# Substitutions in an antibody Fv against ribosomal protein bS18-alanine N-acetyltransferase

Target, the [ribosomal protein bS18]-alanine N-acetyltransferase from Actinomycetota: MPVTSATIRSMQWSDVESVVALEQQLFPVDAWSPEAFWAELALVPQTRCYIVAVDSHEQIVGYAGLFNAGSDADIQTVAVAPDAQGRGIGRLLLRSLLDTARSRGSSRVFLEVRSDNASAMAMYLAHGFEQLNVRRDYYAPGVDAVVMRLMVGHE

Starting Fv, with heavy (HC) and light (LC) chains each numbered sequentially: VH: QVQLVQSGAEVKKPGASVKVSCKASGYTFTGFNLHWVRQAPGQGLEWMGYIDTEGGTAEYNQKFKDRVTMTRDTSTSTVYMELSSLRSEDTAVYYCARVAYPGIGFAYWGQGTLVTVSS VL: DVVMTQSPLSLPVTLGQPASISCRSSQSFVDDDIGIFLHWFQQRPGQSPRRLIYKLFILDSGVPDRFSGSGSGTDFTLKISRVEAEDVGVYYCSQDFQDPITFGGGTKVEIK

Computed backbone of the complex, before any changes:
């Protein structure tokens, strides 16, 4: 159900400070640096797609990124600000990336997720991603790398 | 910013032991295993094992299990790799490394520590 | 143990020309999905290894799009579409699906 007025647009260089602030809030263990986001944006649109979700006050409440090459694509990140979660913004971001992957000719979309991130796993499963492989204890004991794939068919 | 800073070069005699340190910063130390990889001069990369930084247990490549001990000190965010009964074949650069997240694969490497074993 | 075999061991190239590096694993795990834990590292002279390509085909941040990775089953390839002077170094493939983590023997790229 639509529960937000957020709109999706391309991430721009001027967004990086706000995105990094959210990144640090959401991933205190291993947040990407401003330099990492700048490096990703330098490769848009050839092999990257980075987007933001913006609320009615023009504040960034989420972001997401995609890598693509040939017929394969990979979800790099999908993140929603804590006070904006539960409003369908993550699904909006994911669907936008999947539309981009399809339009660029991708037939397979991959991602990996930590086994201790149940909410992310649930979202990807709900969008048709299937678990392919699990590398146990990859990050830490009990924290596995779960690899998932979505087949983008002829529709 | 994730950084892994290692101790300085060492010169050892055969039969001795060496203990190399790797200090981590820029992330929660106990949130990730730390791995050790070595490289003999002019040779490729060889994985030695990893240590669970939270619990302190290690998993070793069977090739080294009888001679390698990995430990950590959470108060200093430092891991240690000790290799005993050194031989000339153990002359190598020793790296600590951490996998990425998000993503996989070794994204973060220490600067390397040269250990020279000479008779 | 999964043995990773690279060829060639030495690859002299002319600036601006393409380069291709082969990596073969001793085991096929399951279909095309084994390649997700296949990575490429670049090591410039005197430096630590740098993750170049991970999950078979994904370019790490800051890696130019003249690099690409591909493959399936047990056969994997790293390509440089136009070699530049900064590409000199040794390239390693690696698998981390299965302990012990293993690396290929390396391919030294040099400018002719």
């Amino acid at each position: 159900m639509p529960v937000t007025s957020a709109t999706i647009r391309s991430m721009q260089w001027s967004d990086v400070e706000s995105v990094v602030a959210l990144e640090q809030q959401l991933f205190p263990v291993d947040a990407w640096s401003p330099e990492a986001f700048w490096a990703e944006l330098a490769l848009v649109p050839q092999t990257r797609c980075y987007i933001v979700a913006v609320d009615s006050h023009e504040q960034i409440v989420g972001y997401a990124g995609l890598f693509n090459a040939g017929s394969d694509a990979d979800i790099q990140t999908v993140a929603v600000a804590p006070d904006a979660q539960g409003r369908g913004i993550g699904r909006l971001l994911l669907r936008s990336l999947l539309d981009t992957a399809r339009s660029r000719g991708s037939s397979r979309v991959f991602l990996e997720v930590r086994s201790d991130n149940a909410s992310a796993m649930a979202m990807y499963l709900a969008h048709g991603f299937e678990q392919l492989n699990v590398r146990r204890d990859y990050y830490a004991p009990g924290v596995d790398a779960v690899v998932m794939r979505l087949m983008v068919g002829h529709e | 910013q994730v950084q892994l800073v290692q101790s300085g070069a060492e010169v050892k005699k055969p039969g001795a032991s060496v203990k190399v340190s790797c200090k981590a910063s820029g992330y929660t130390f106990t949130g990730f295993n730390l791995h050790w990889v070595r490289q003999a001069p002019g040779q490729g990369l060889e994985w030695m094992g990893y240590i669970d930084t939270e619990g302190g247990t290690a998993e070793y490549n069977q090739k080294f299990k009888d001679r390698v001990t990995m430990t950590r000190d959470t108060s200093t965010s430092t891991v240690y790799m000790e290799l005993s009964s050194l031989r000339s074949e153990d002359t190598a650069v020793y790296y600590c490394a951490r996998v990425a997240y998000p993503g996989i694969g070794f994204a973060y490497w220490g600067q390397g520590t040269l250990v020279t074993v000479s008779s | 143990d999964v043995v990773m075999t690279q060829s060639p061991l030495s690859l002299p190239v002319t600036l601006g020309q393409p380069a291709s590096i082969s990596c073969r694993s001793s085991q096929s795990f399951v279909d095309d999905d084994i390649g997700i834990f296949l990575h490429w590292f670049q090591q410039r002279p005197g430096q630590s290894p740098r993750r170049l390509i991970y999950k078979l085909f994904i370019l790490d941040s800051g890696v130019p799009d003249r690099f690409s990775g591909s493959g399936s089953g047990t056969d994997f390839t790293l390509k440089i579409s136009r070699v530049e002077a900064e590409d000199v170094g040794v390239y390693y493939c690696s698998q981390d699906f299965q302990d012990p983590i293993t690396f290929g023997g390396g391919t030294k790229v040099e400018i002719k």

All structures and binding outcomes here were computed, not measured.

## HC Val99Ile

HC Val99, in CDR-H3, packed against target Tyr138 and Tyr139. When isoleucine replaced it, binding was predicted to weaken, and the starting design remained the incumbent. Isoleucine touched the same tyrosines, so the contacts did not explain the loss, though room for an extra methyl group may have been lacking.

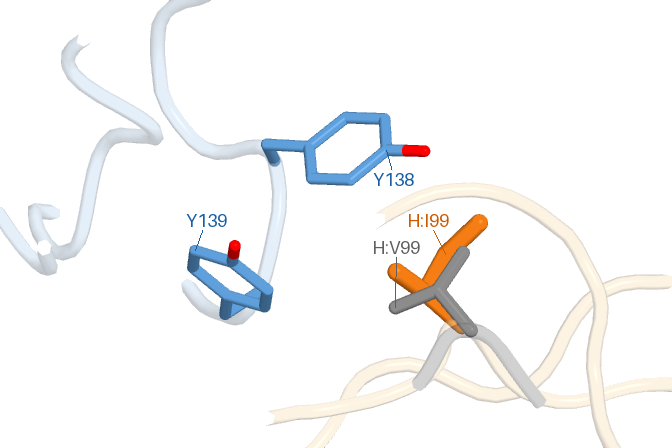
HC Val99Ile beside target Tyr138 and Tyr139, with the old side chain gray, the new one orange and target residues blue. Dashes in these pictures mark polar contacts in a single prediction; the text follows the consensus of the predictions, so the two can differ.

## LC Asp60Glu

LC Asp60, in CDR-L2, only grazed target Arg48. The glutamate variant bound about equally well in the prediction and was not kept. The longer side chain still just brushed Arg48, forming no salt bridge.

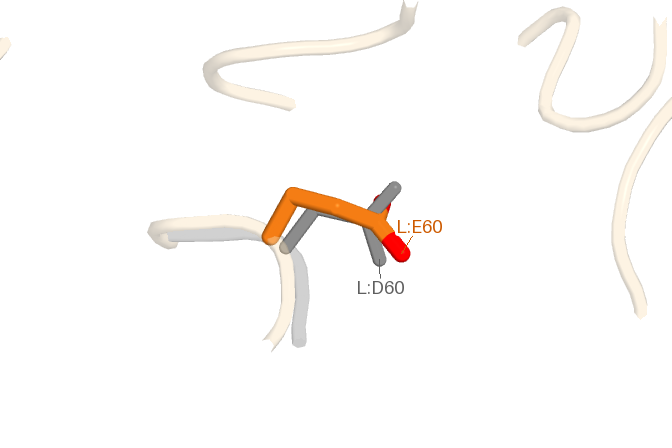
LC Asp60Glu, with no target residue near enough to draw.

## HC Asp52Gly and LC Tyr54Leu

HC Asp52, in CDR-H2, rested on target Pro141, and framework residue LC Tyr54 hydrogen-bonded to target Gln76. Introducing both substitutions left predicted binding essentially intact, and the incumbent stayed.

Glycine scarcely reached Pro141, and leucine made no steady contact. Among other shifts, LC Asp33 gained a salt bridge to target Arg108. Either the original contacts mattered little or such gains offset their loss.

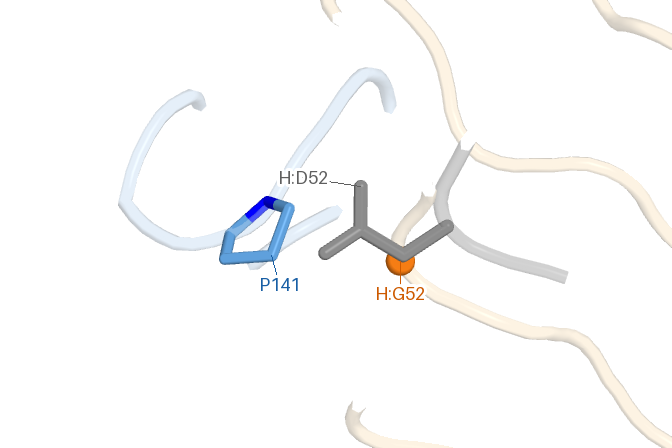
HC Asp52Gly beside target Pro141.

## HC Pro102Ser, LC Asp32Tyr and LC Gln98Leu

HC Pro102, in CDR-H3, lightly touched target Trp32, Gln76 and Glu112. LC Asp32 had no steady contact, and LC Gln98 brushed target Arg135. What these substitutions produced was weaker predicted binding, and they were dropped.

None of the new side chains made more than glancing contact. HC Tyr101 and HC Phe32 lost their packing on target Tyr139, and HC Gly103 lost its backbone hydrogen bond to target Glu112, despite some gains nearby. Removing the rigid proline may have loosened CDR-H3, but no substitution was isolated.

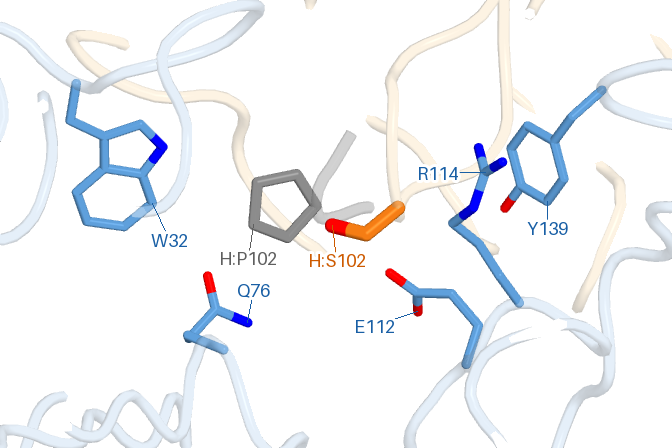
HC Pro102Ser among target Trp32, Gln76, Glu112, Arg114 and Tyr139.

## HC Arg98Leu and LC Asp33Met

HC Arg98, in CDR-H3, formed a salt bridge with target Asp30, and LC Asp33, in CDR-L1, formed one with target Arg149. Against the incumbent, this design was predicted to be a far poorer binder and was discarded. It could not be placed reliably on the target. Replacing charged partners with hydrophobic side chains was the likely cause, though their shares could not be separated.

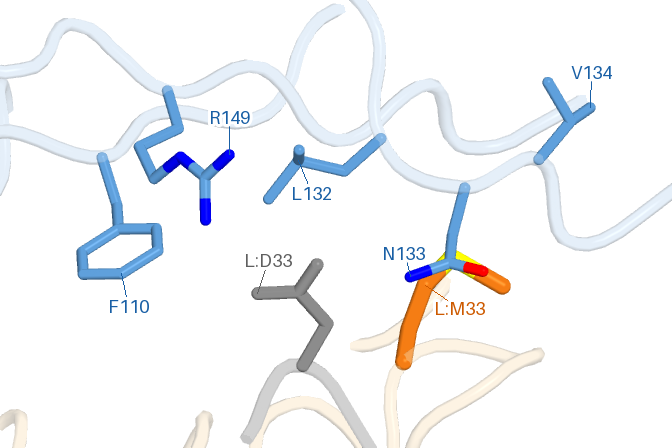
LC Asp33Met laid onto the earlier design's pose, near target Phe110, Leu132, Asn133, Val134 and Arg149.

## HC Tyr27Trp, HC Tyr108Arg and LC Ser61Val

HC Tyr27, in CDR-H1, packed on target Val29, HC Tyr108 grazed target Asp30, and LC Ser61, in CDR-L2, hydrogen-bonded to target Glu40. When all three were replaced, predicted binding weakened sharply, and the incumbent stood.

No trustworthy binding arrangement emerged. Valine lacks the hydroxyl that bonded to Glu40, but the bulkier tryptophan or the added charge could equally have been responsible.

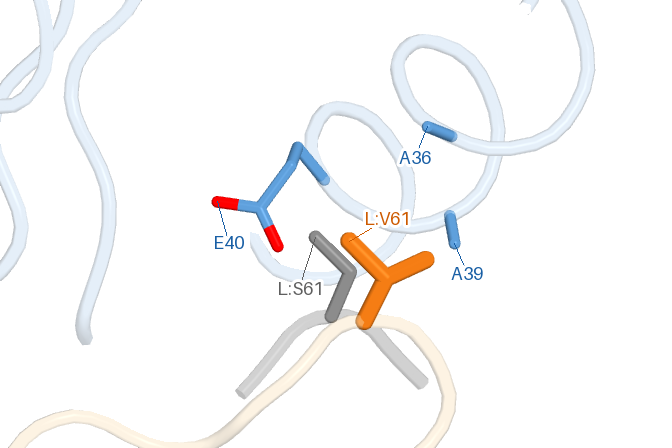
LC Ser61Val near target Ala36, Ala39 and Glu40.

## LC Asp31Gly and LC Ile36Val

Within CDR-L1, LC Asp31 had no steady target contact, while LC Ile36 packed on target Phe110 and Val147. This variant bound better in the prediction and became the incumbent.

Valine retained only the Val147 contact, and glycine added none, so the contacts did not account for the gain. A more flexible, less acidic loop or a smaller side chain may have settled more easily against the target's strands.

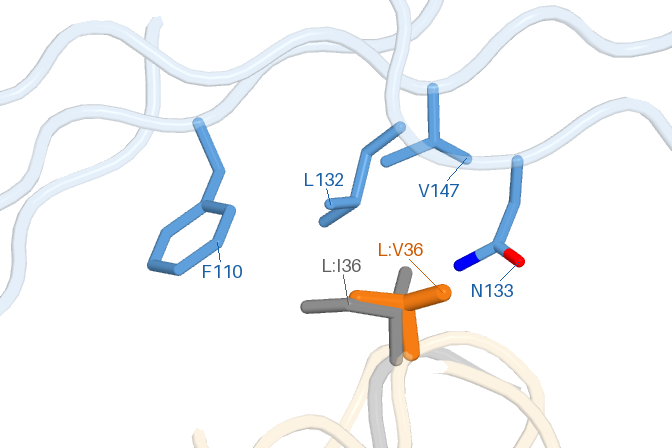
LC Ile36Val near target Phe110, Leu132, Asn133 and Val147.

## HC Val99Ile, LC Asp60Glu and LC Asp96Ala

HC Val99 lay against target Tyr138 and Tyr139, and LC Asp60 skimmed target Arg48. LC Asp96, in CDR-L3, packed on and hydrogen-bonded to Tyr138, while its backbone bonded to target Arg135. Introducing these substitutions lowered predicted binding greatly, and none was kept.

Isoleucine retained its packing, glutamate made no steady contact, and alanine preserved only the backbone bond. Hydrogen bonds from HC Gly103 to Tyr139 and from LC Ser61 to target Glu40 also disappeared. Tested singly on the starting design, HC Val99Ile had cost less and LC Asp60Glu had been neutral, suggesting that losing the LC Asp96 carboxylate deepened the drop.

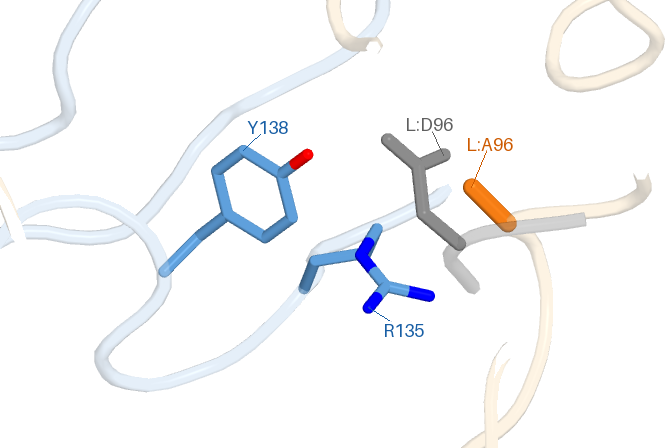
LC Asp96Ala beside target Arg135 and Tyr138.

## LC Ile58Val

LC Ile58, in CDR-L2, packed against target Phe67 and Asp74. What valine produced here was tighter predicted binding, making this design the incumbent.

Valine kept both contacts, and neighboring LC Phe57 gained packing on Asp74. Removing a methyl group probably let the loop sit closer to the target's sheet while preserving a branched hydrophobic surface against Phe67.

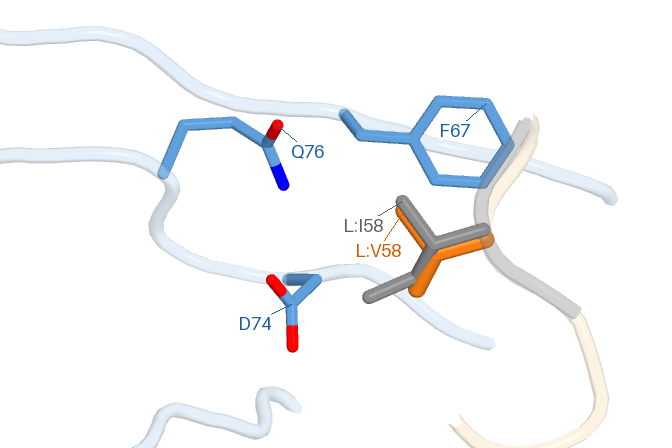
LC Ile58Val near target Phe67, Asp74 and Gln76.

## HC Tyr101Arg and HC Pro102Ile

In the incumbent, HC Tyr101 packed on target Glu112, Val113, Arg114 and Tyr139, and HC Pro102 on target Trp32. The pair of substitutions was predicted to leave binding about unchanged and was not adopted.

Arginine reached a different patch, forming a salt bridge with target Glu23, packing on target Phe27 and Asp30, and hydrogen-bonding with Asp30. Isoleucine packed on Trp32 and target Gln76. The acidic patch suited a positive charge, but that gain apparently only balanced the lost tyrosine contacts.

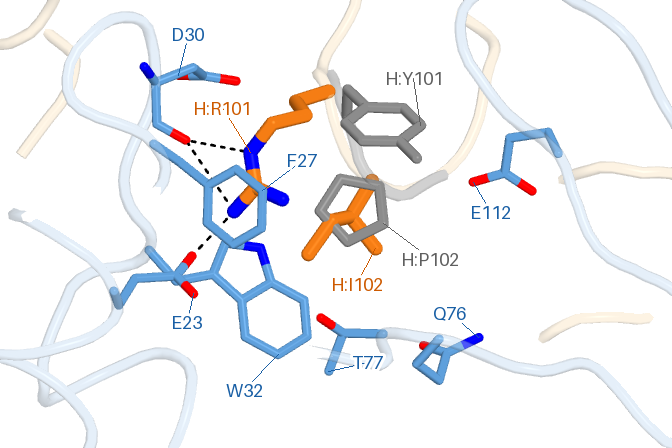
HC Tyr101Arg and HC Pro102Ile among target Glu23, Phe27, Asp30, Trp32, Gln76, Thr77 and Glu112.

## HC Phe32Leu and HC Ile104Pro

HC Phe32, in CDR-H1, packed on target Val29, Asp30 and Tyr139, and HC Ile104, in CDR-H3, on target Tyr138. When both were substituted, predicted binding stayed roughly level, so the incumbent remained.

Leucine reproduced the phenylalanine's contacts, suggesting that an aromatic ring was not essential. Proline held on to Tyr138 and added target Glu112.

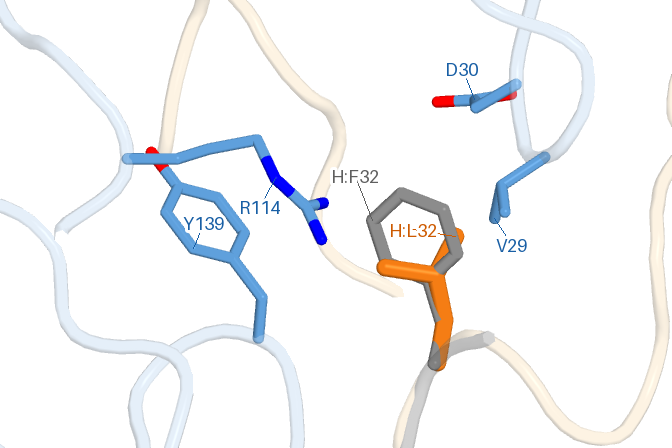
HC Phe32Leu near target Val29, Asp30, Arg114 and Tyr139.

## HC Pro102Ile

HC Pro102 rested against target Trp32. With isoleucine as the only change, the variant was computed to bind about as well as the incumbent and was set aside.

Isoleucine packed on target Phe27 instead. HC Tyr101 gained target Asp30 but lost target Val113 and Tyr139, in what looked like an even trade.

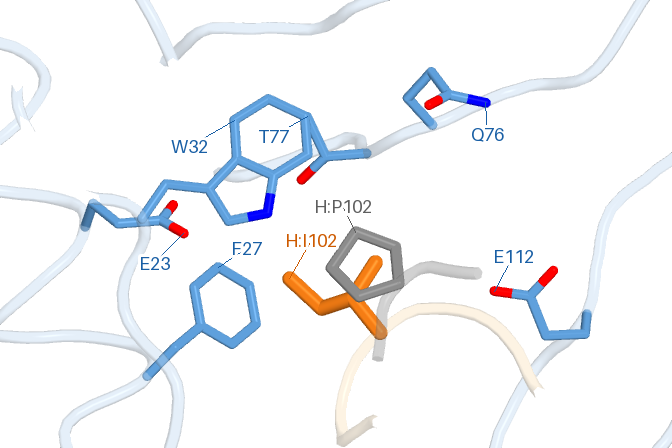
HC Pro102Ile among target Glu23, Phe27, Trp32, Gln76, Thr77 and Glu112.

## HC Tyr101Arg, HC Ile104Pro and LC Val30Ser

HC Tyr101 lay against target Glu112, Val113, Arg114 and Tyr139, HC Ile104 against target Tyr138, and LC Val30, in CDR-L1, brushed target Asn133. Introducing these substitutions lowered predicted binding, and the incumbent was retained.

Arginine bridged to target Glu23 and packed on target Phe27 and Trp32. Proline moved onto target Arg135, and serine still only brushed Asn133. The backbones of HC Ala100 and HC Gly103 bonded to Tyr138, and that of LC Val36 to Arg135. Meanwhile HC Asn33 lost its hydrogen bonds to target Asp137 and Tyr139, and HC Phe32 left Tyr139. These mixed changes did not single out a cause.

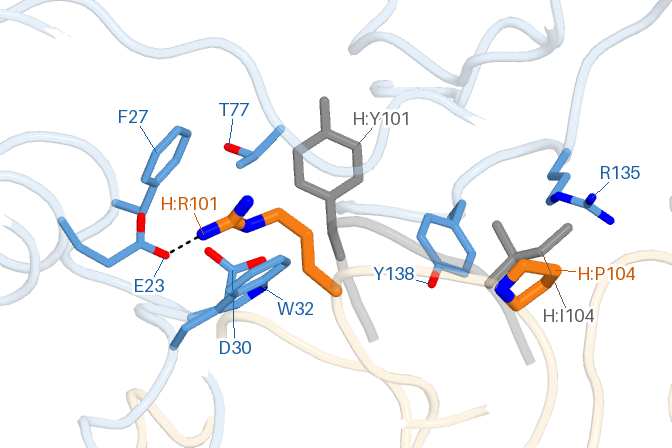
HC Tyr101Arg and HC Ile104Pro near target Glu23, Phe27, Asp30, Trp32, Thr77, Arg135 and Tyr138.

## HC Tyr101Arg, HC Pro102Ile and HC Ile104Pro

These CDR-H3 positions again started with HC Tyr101 on target Glu112, Val113, Arg114 and Tyr139, HC Pro102 on target Trp32, and HC Ile104 on target Tyr138. What the combination produced was tighter predicted binding, and it became the incumbent.

Arginine formed the salt bridge to target Glu23, packed on target Phe27 and hydrogen-bonded with target Asp30. Isoleucine covered Trp32, and proline packed on target Arg135. The surrounding gains and losses matched the preceding design's, so they could not explain the difference. Shifting proline from position 102 to 104 may have shaped the loop to seat arginine and isoleucine together, although this design also retained LC Val30.

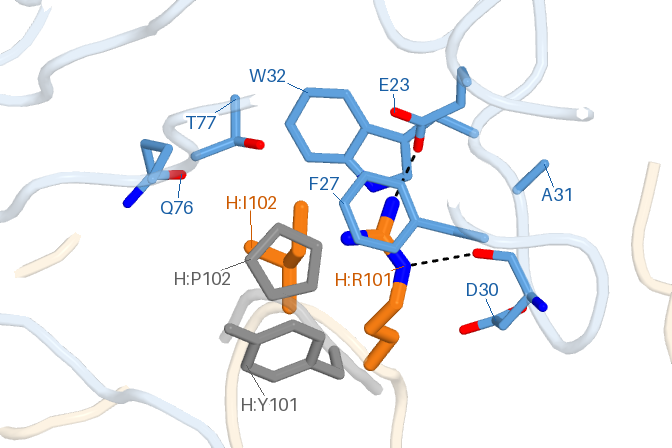
HC Tyr101Arg and HC Pro102Ile among target Glu23, Phe27, Asp30, Ala31, Trp32, Gln76 and Thr77.

## What the predictions favored

The best design carried HC Tyr101Arg, Pro102Ile and Ile104Pro with LC Asp31Gly, Ile36Val and Ile58Val. It was predicted to bind far better than the start, with a confidently modelled interface.

Final sequence: VH: QVQLVQSGAEVKKPGASVKVSCKASGYTFTGFNLHWVRQAPGQGLEWMGYIDTEGGTAEYNQKFKDRVTMTRDTSTSTVYMELSSLRSEDTAVYYCARVARIGPGFAYWGQGTLVTVSS VL: DVVMTQSPLSLPVTLGQPASISCRSSQSFVGDDIGVFLHWFQQRPGQSPRRLIYKLFVLDSGVPDRFSGSGSGTDFTLKISRVEAEDVGVYYCSQDFQDPITFGGGTKVEIK

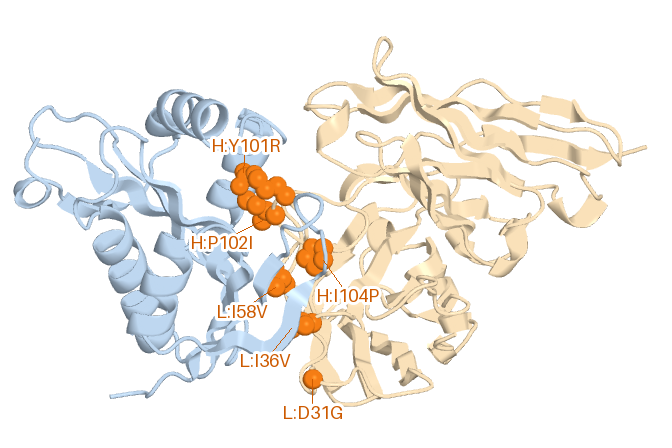
The final complex, with the target pale blue, the binder pale orange and side chains differing from the start as orange spheres.

The predictions favored complementary charges: HC Arg98 against target Asp30, HC Arg101 against target Glu23, LC Lys55 against target Asp74 and Glu112, and LC Asp96 against target Arg135. The hydroxyl of LC Ser61 partnered target Glu40, while the LC Tyr54 bond to target Gln76 appeared more dispensable.

Hydrophobic contacts came from HC Phe32 on target Val29, HC Ile102 on target Trp32, and LC Phe57, Val58 and Leu59 on target Phe67. Valine was preferred to isoleucine at LC 58 and HC 99, and possibly at LC 36. HC Arg101, Ile102 and Pro104 were favored as a set, with no gain seen in designs carrying only some of them.

The predictions argued against enlarging those valines. They also cautioned against nonpolar replacements for HC Arg98, LC Asp33, LC Ser61 or LC Asp96, each of which featured in a large loss, though always alongside other substitutions.